User: Which surface of the tryptophan synthase alpha chain does this 70-residue minibinder cover?

Target: MTAAPTEERMLRGAERPAPGHDLAARLRRDDGGVSLVPYLMAGHTGPDATRDIGRRLAHSGIAALELGIPHSDPLADGPVIQRAGQRALDAGTTTEGCLRLAADIAAEDAAPVVLMTYVNPVLAYGVRRFVRDAAEAGVAAVIVPDLPMEEAPDLDGALAERGVASVRLVAPTSTDDRVAAACAAATGFVYTVTVAGITGSRGDLPDCVERTLARVRARTHLPVAAGFGISRPEHLRRLRGHADAAIVGSSLVAEIDAGRDPYPMVKELLSSCR

Starting binder: MEELLFKIEEKYNEYNPDIPWGGMQEYDEYDEETLKKQLELVEEAIKTGMSKKEFFKRLRKIGKDYVKKQ

In silico complex, binder last:
């Protein structure tokens, strides 16, 4: 018996890192900058477009790529993402197809892929089957915005067995107890959401958003991501010192919906992440 | 407009504290008329004890109607 194989097997079994450890490391920046996490709606202008855009973005310097699975009843989507989802559904996009797209993008071995899905597509696919296929696709984390953390233990347990993170959401209206519970349940990162955005011309970070980010950062060692109205370099600069990552959703999806190349927007935002 | 967004979120959290409002809804995406319809729906949901299933069905309809107008 050689010491290397036995020792490696024992260390792996005894000291396995938390789900999403590598994802968390990618989101953290030592220079005080803010990491960028673009969002794509899977299949929005066809599966080939999603694959090509996703592969290109994976190598652009982003920290992770969020890939949305379209759903007919998207509880939390605004109208831009809602339209993109409906177009993807009308074109025949399925959960299985989205997992294949995630695998194609993850195979780039560059930015990790984070899936965003509502709970019913997961249930319809089968929870254990979904987790197996997501893990085999190389998915680093899953976000299920309509699944309360009290109802999540079975999904979270299955994800953790495969080393896949389960991201939790926090809002400005979340109580301190809810924030603490979400931070305790989360793996990978904590996603701070808000309807209050940056007004487009020259808004400061709203006080309620700043306080919410501070409340979350005080309660977790995980990276904290902010998702609201990010479309311009100054939005990222305002997040410096408040969030570890910024999620770019509707503005990027709107570029794709208009038939424009999203890469210039992502490249411009990346130049401001430092 | 910003005041209306925060009011919707506050009322929604009273009705449904378990699932955050506006997870993927970004600021200024809906017009003011539509936001007022959303607020009225949330206030009705509180007053009547509306089921989550019925609430989200009606919320989706408000969103679909707005998208059709665009």
């Amino acid at each position: 018996m050689t010491a290397a194989p036995t020792e490696e097997r024992m260390l792996r079994g005894a000291e396995r890192p938390a789900p999403g450890h590598d994802l968390a490391a990618r989101l953290r920046r030592d220079d005080g900058g803010v990491s960028l996490v673009p969002y794509l709606m899977a299949g929005h202008t066809g599966p080939d477009a999603t694959r090509d855009i996703g592969r290109r973005l994976a190598h652009s310097g982003i920290a992770a790529l969020e890939l949305g699975i379209p759903h007919s009843d998207p509880l939390a989507d605004g109208p831009v993402i809602q339209r993109a989802g409906q177009r993807a559904l009308d074109a025949g996009t399925t959960t299985e197809g989205c997992l294949r797209l995630a695998a194609d993008i993850a195979a780039e071995d560059a930015a990790p892929v984070v899936l965003m899905t509502y709970v019913n597509p997961v249930l319809a696919y089968g929870v254990r089957r979904f987790v197996r296929d997501a893990a085999e696709a190389g998915v680093a984390a899953v976000i299920v915005p309509d699944l309360p953390m009290e109802e999540a233990p079975d999904l979270d347990g299955a994800l953790a067995e495969r080393g896949v993170a389960s991201v939790r959401l926090v809002a400005p209206t979340s109580t301190d107890d809810r924030v603490a519970a979400a931070c305790a349940a989360a793996t990978g990162f904590v996603y701070t959401v808000t309807v209050a955005g940056i007004t487009g011309s020259r808004g400061d970070l709203p006080d309620c958003v700043e306080r919410t980010l501070a409340r979350v950062r005080a309660r977790t060692h995980l990276p904290v991501a902010a998702g609201f109205g990010i479309s311009r370099p100054e939005h990222l600069r305002r997040l410096r010192g408040h969030a570890d990552a910024a999620i770019v959703g509707s503005s990027l999806v709107a570029e794709i919906d208009a038939g424009r190349d999203p890469y210039p927007m992502v490249k411009e935002l990346l130049s401001s992440c430092r | 407009m910003e005041e209306l967004l925060f009011k919707i979120e506050e009322k929604y959290n009273e009705y449904n504290p378990d699932i955050p409002w506006g997870g993927m809804q970004e600021y200024d995406e809906y017009d003011e008329e539509t936001l007022k319809k959303q607020l009225e729906l949330v206030e009705e949901a509180i007053k009547t004890g509306m089921s989550k299933k019925e609430f989200f069905k009606r919320l989706r309809k408000i969103g679909k109607d707005y998208v059709k107008k665009q």

Model: It mainly covers target loops around D73 to P79, D146 to P148, T173 and V195, and reaches S250. A long binder loop makes most of the contacts, flanked by helices 1 and 3. All structures and binding effects here are computed rather than measured, and may be mistaken. Each round is compared with the reference, the best design so far.

User: What does R60K do in binder helix 3?

Model: R60 forms a salt bridge with target D73. Predicted binding is essentially unchanged, so the start remains the reference. Lysine keeps the bridge and adds a hydrogen bond to the target's S72 backbone, suggesting that either positive side chain serves similarly.

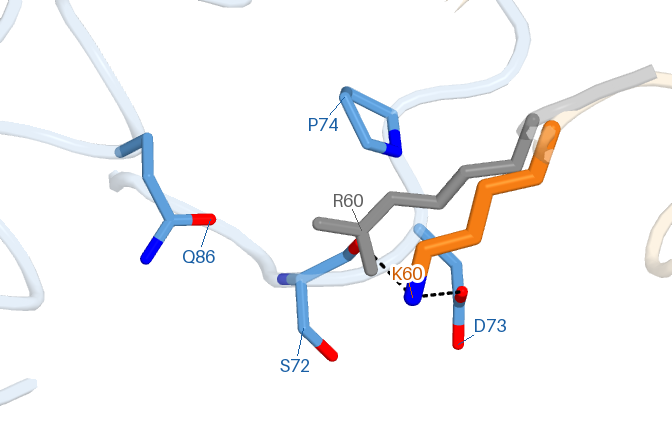
R60K near target S72 and D73, with the old side chain gray, the new one orange and target residues blue. Here and below, any dashes link polar atoms that lie close in one sampled model; the description keeps to bonds found in a majority of the models.

User: And E9Y, in helix 1?

Model: E9 rests against target P172, T173 and V195. The mutation leaves predicted binding about the same and is not kept. Tyrosine retains only V195, and binder N13 loses a hydrogen bond, but new contacts from the binder's loop may compensate.

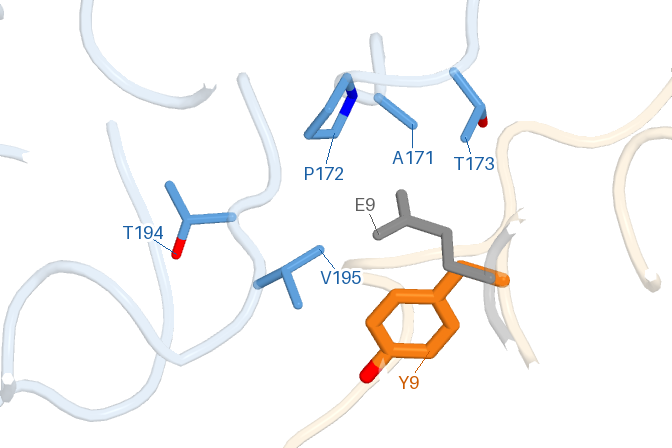
E9Y near target P172, T173 and V195.

User: What about I19Y with E29V, both in the loop?

Model: I19 touches target D146 and P148, while E29 touches P79 and hydrogen-bonds to S250. Predicted binding is reduced, and the pair is dropped. This binder cannot be placed reliably, so contacts cannot explain the loss or assign it to either mutation.

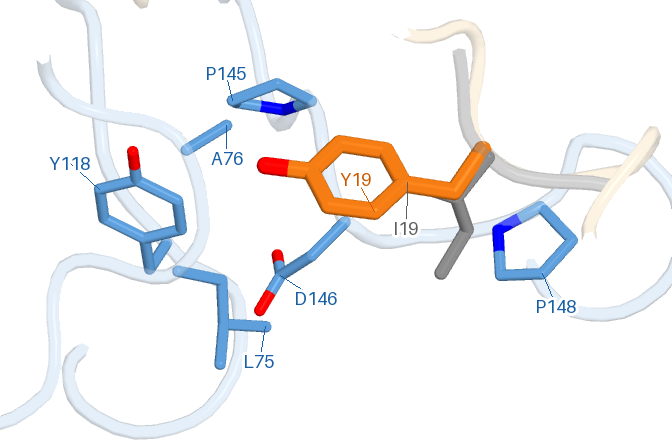
I19Y near target D146 and P148.

User: How does Y27M with R60N fare?

Model: Loop residue Y27 lies against target G197 and T199, and R60 pairs with D73. Predicted binding is improved, making this the reference. Methionine meets target A76, D77 and V195, while asparagine hydrogen-bonds to D73 and touches P74. Both may fit that target loop better, though this round cannot separate their effects.

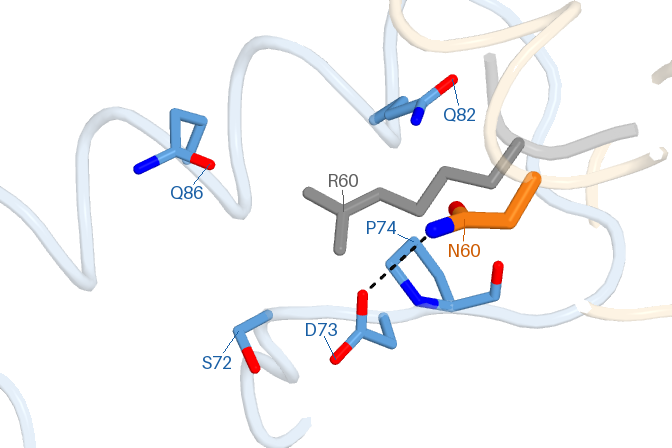
R60N near target D73 and P74.

User: What happens with N60K?

Model: N60 has that hydrogen bond to target D73 and the P74 contact. With lysine, predicted binding is reduced, so asparagine stays. A salt bridge to D73 returns, but P74 is lost, as is binder N13's hydrogen bond to T173. A short polar side chain seems to suit this spot better than a long charged one.

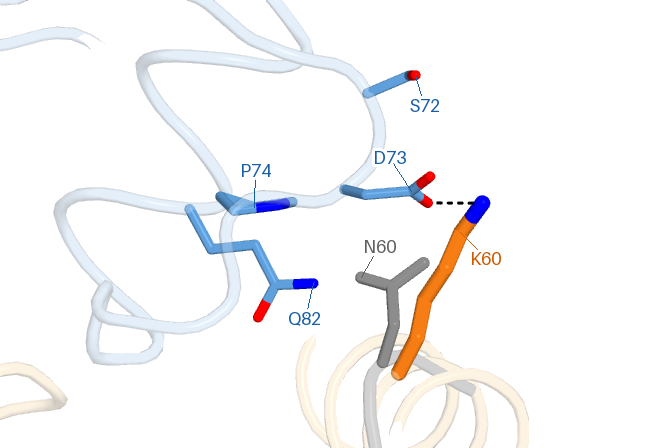
N60K near target D73 and P74.

User: And M27L?

Model: M27 spans target A76, D77 and V195. There is little change in predicted binding, and methionine stays. Leucine touches only V195, but binder W21 and L59 pick up A76, perhaps offsetting its shorter reach.

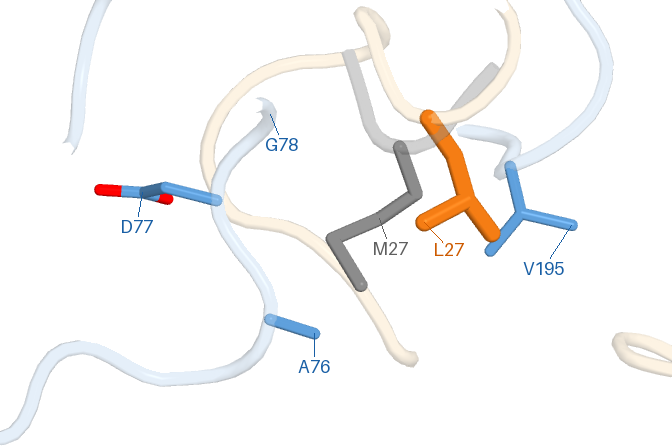
M27L near target A76, D77 and V195.

User: What does Y30L do in the loop?

Model: Y30 lies on target G78 and P79, hydrogen-bonding to Q82 and the D77 backbone. Predicted binding is greatly reduced, so tyrosine is retained. Leucine only grazes P79, and binder Q25 loses its backbone hydrogen bond to G78. The site probably needs tyrosine's combination of a broad ring and a hydroxyl, both absent in leucine.

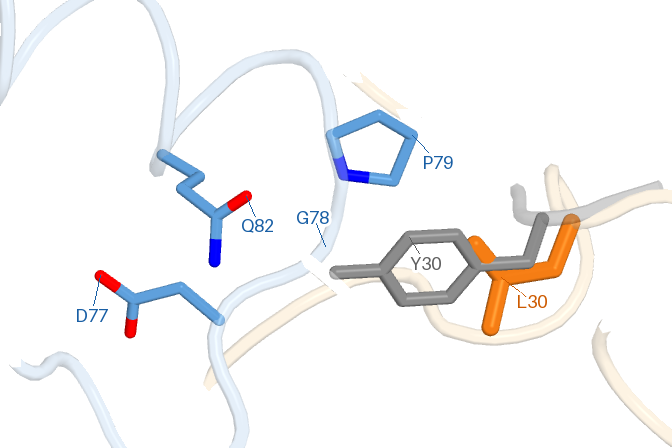
Y30L near target D77, P79 and Q82.

User: How about P17V, earlier in that loop?

Model: P17 only brushes target R178. The mutation reduces predicted binding and is discarded. Valine finds no lasting contact, and binder Q25 loses target M116. The local contacts do not explain this result.

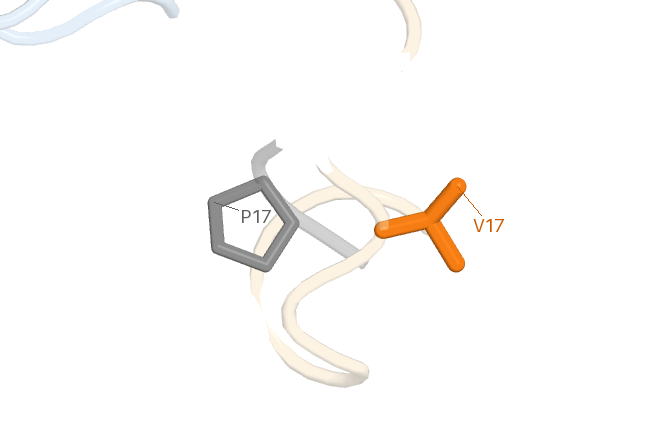
P17V, with the old binder overlaid on the new pose and no target residue near enough to draw.

User: What if M27L comes with E29Q?

Model: M27 touches target A76, D77 and V195, and E29 engages P79 and S250. Predicted binding holds roughly steady, and neither is kept. Leucine touches V195 and forms a backbone hydrogen bond with it. Glutamine preserves both of glutamate's contacts, suggesting that hydrogen bonding to S250 matters more than charge.

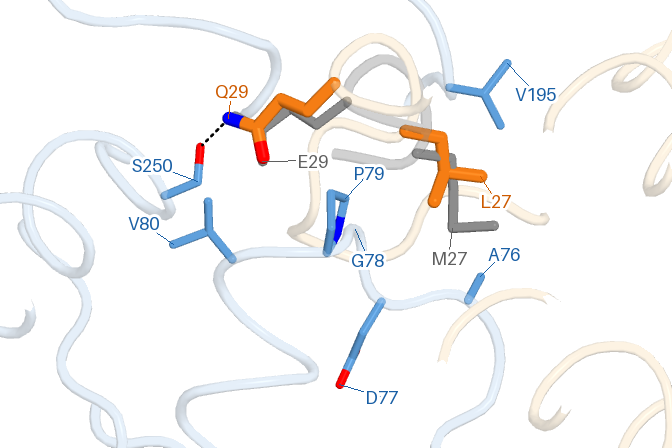
M27L and E29Q near target P79, V195 and S250.

User: And the loop pair P17D and W21L?

Model: P17 skims target R178, and W21 leans on V195. Predicted binding is about unchanged, so the reference stands. Aspartate likewise skims R178, and leucine still supplies a nonpolar contact to V195. Proline therefore seems dispensable, although the two mutations could mask each other.

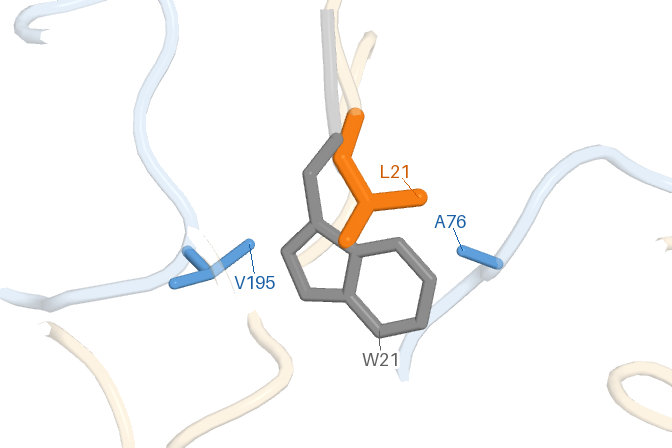
W21L near target A76 and V195.

User: What does E2Q do in helix 1?

Model: E2 scarcely reaches target R202. Removing its charge leaves predicted binding much the same, and E2 stays. Glutamine only brushes target A196, G197 and P206, so the position is probably too peripheral to matter much.

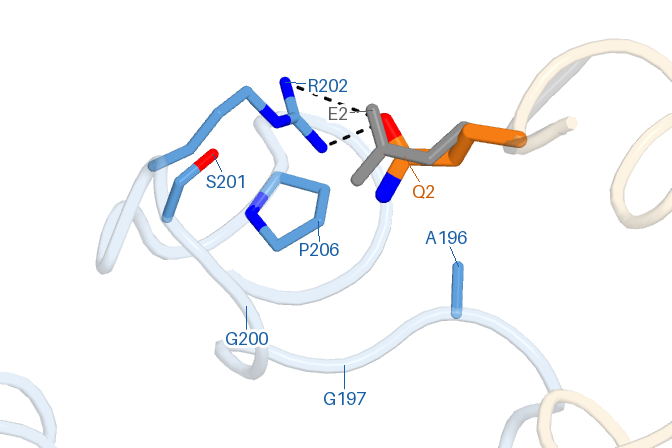
E2Q near target A196, G197, R202 and P206.

User: How about G23A, in the loop?

Model: G23 makes faint contact with target L169, V193 and T194. Alanine improves predicted binding and joins the reference. It sits against target P145, while binder M24 gains L75 and L59 gains A76, although binder D18 loses its salt bridge to R178. The methyl group may fill a small gap or steady the loop.

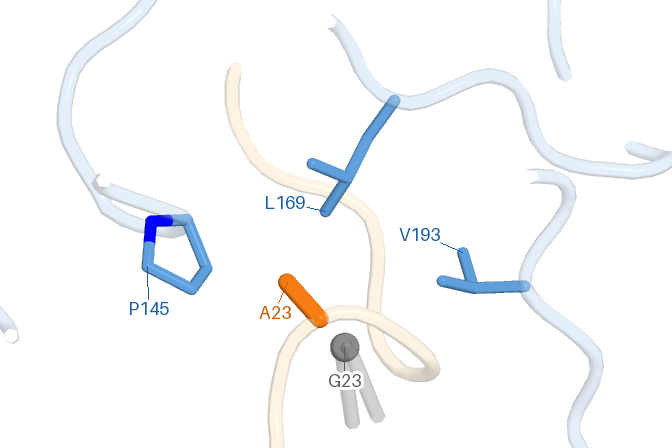
G23A near target P145, L169 and V193.

User: And nearby E26G?

Model: E26 rests against target S250. Predicted binding is improved, and this becomes the reference. Glycine only grazes target G78 and P79, so new contacts do not explain the gain. It may relieve crowding or allow a more favorable backbone turn.

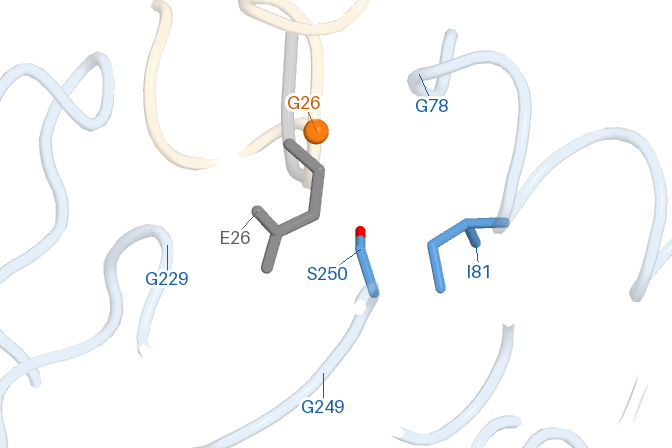
E26G near target G78, G249 and S250.

User: What comes of W21L with K69R?

Model: W21 touches target V195, while K69 in helix 3 has no stable partner on the target. Predicted binding hardly moves, and neither is adopted. Leucine keeps V195 and arginine stays unengaged, again suggesting that a smaller nonpolar residue can serve at position 21.

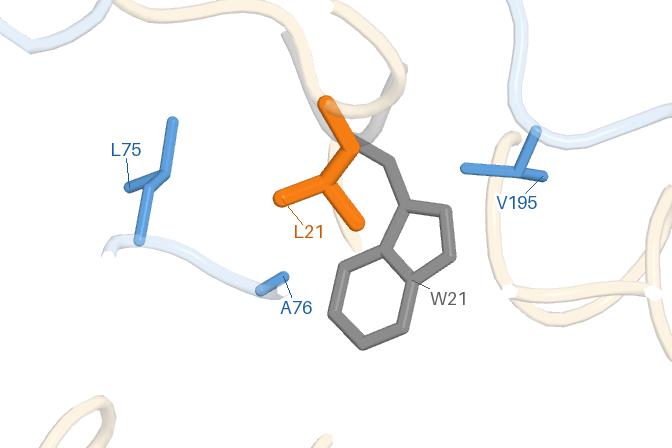
W21L near target L75, A76 and V195.

User: And N13A with Q38M?

Model: N13 in helix 1 hydrogen-bonds to target T173, and Q38 in helix 2 makes no lasting target contact. The pair leaves predicted binding effectively unchanged and is set aside. Alanine still touches T173, and methionine gains no partner. The hydrogen bond may be expendable, or offset by a new one from binder D18's backbone to target R178.

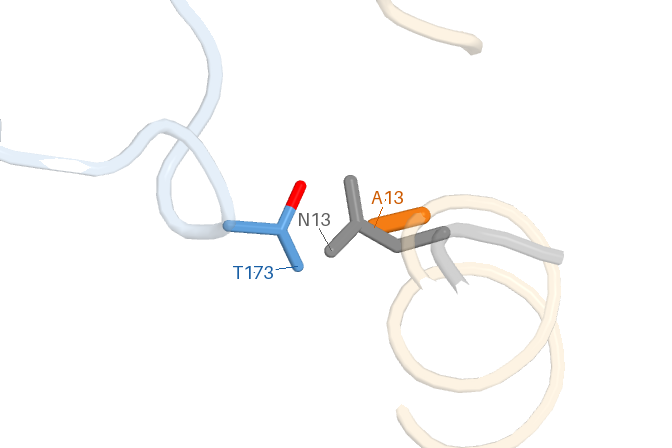
N13A near target T173.

User: What does E29I do?

Model: E29 touches target P79 and hydrogen-bonds to S250. Here predicted binding is reduced, so glutamate stays. Isoleucine hardly reaches P79, and its side chain cannot hydrogen-bond. A preference for a polar residue would also fit the earlier pairs containing glutamine and valine.

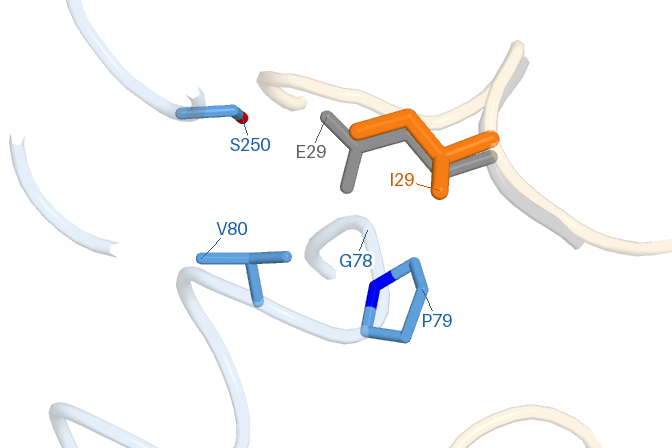
E29I near target P79 and S250.

User: Which design is best overall, and what does this target want?

Model: The best carries G23A, E26G, Y27M and R60N. Its predicted binding is greatly improved over the start, and its interface is modelled with confidence.

Its sequence: MEELLFKIEEKYNEYNPDIPWGAMQGMDEYDEETLKKQLELVEEAIKTGMSKKEFFKRLNKIGKDYVKKQ

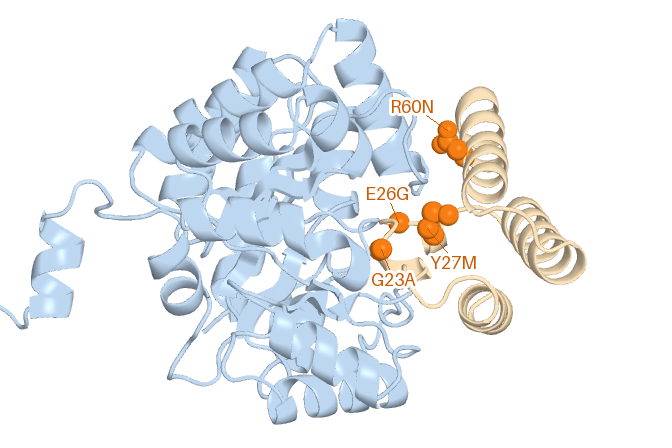
The whole final complex, with the target pale blue, the binder pale orange and side chains that differ from the start as orange spheres.

The predictions favor a binder that closely follows the target loop from D73 to P79. On the binder, that means tyrosine at 30 for packing and hydrogen bonding, glutamate or probably glutamine at 29 to reach target S250, and a short polar asparagine at 60. Small residues suit the binder's loop, with alanine at 23 and glycine at 26, while 27 accepts methionine or leucine.

Binder M24, F56, L59, Y66 and V67 add largely nonpolar contacts along the same target loop, and Q25 bonds to its backbone, though none of these is varied here. Elsewhere, binder L5, E9 and W21 cover target V195, and I19 meets D146 and P148.

The predictions disfavor leucine at 30 most strongly, along with isoleucine at 29, valine at 17, lysine in place of asparagine at 60, and I19Y combined with E29V.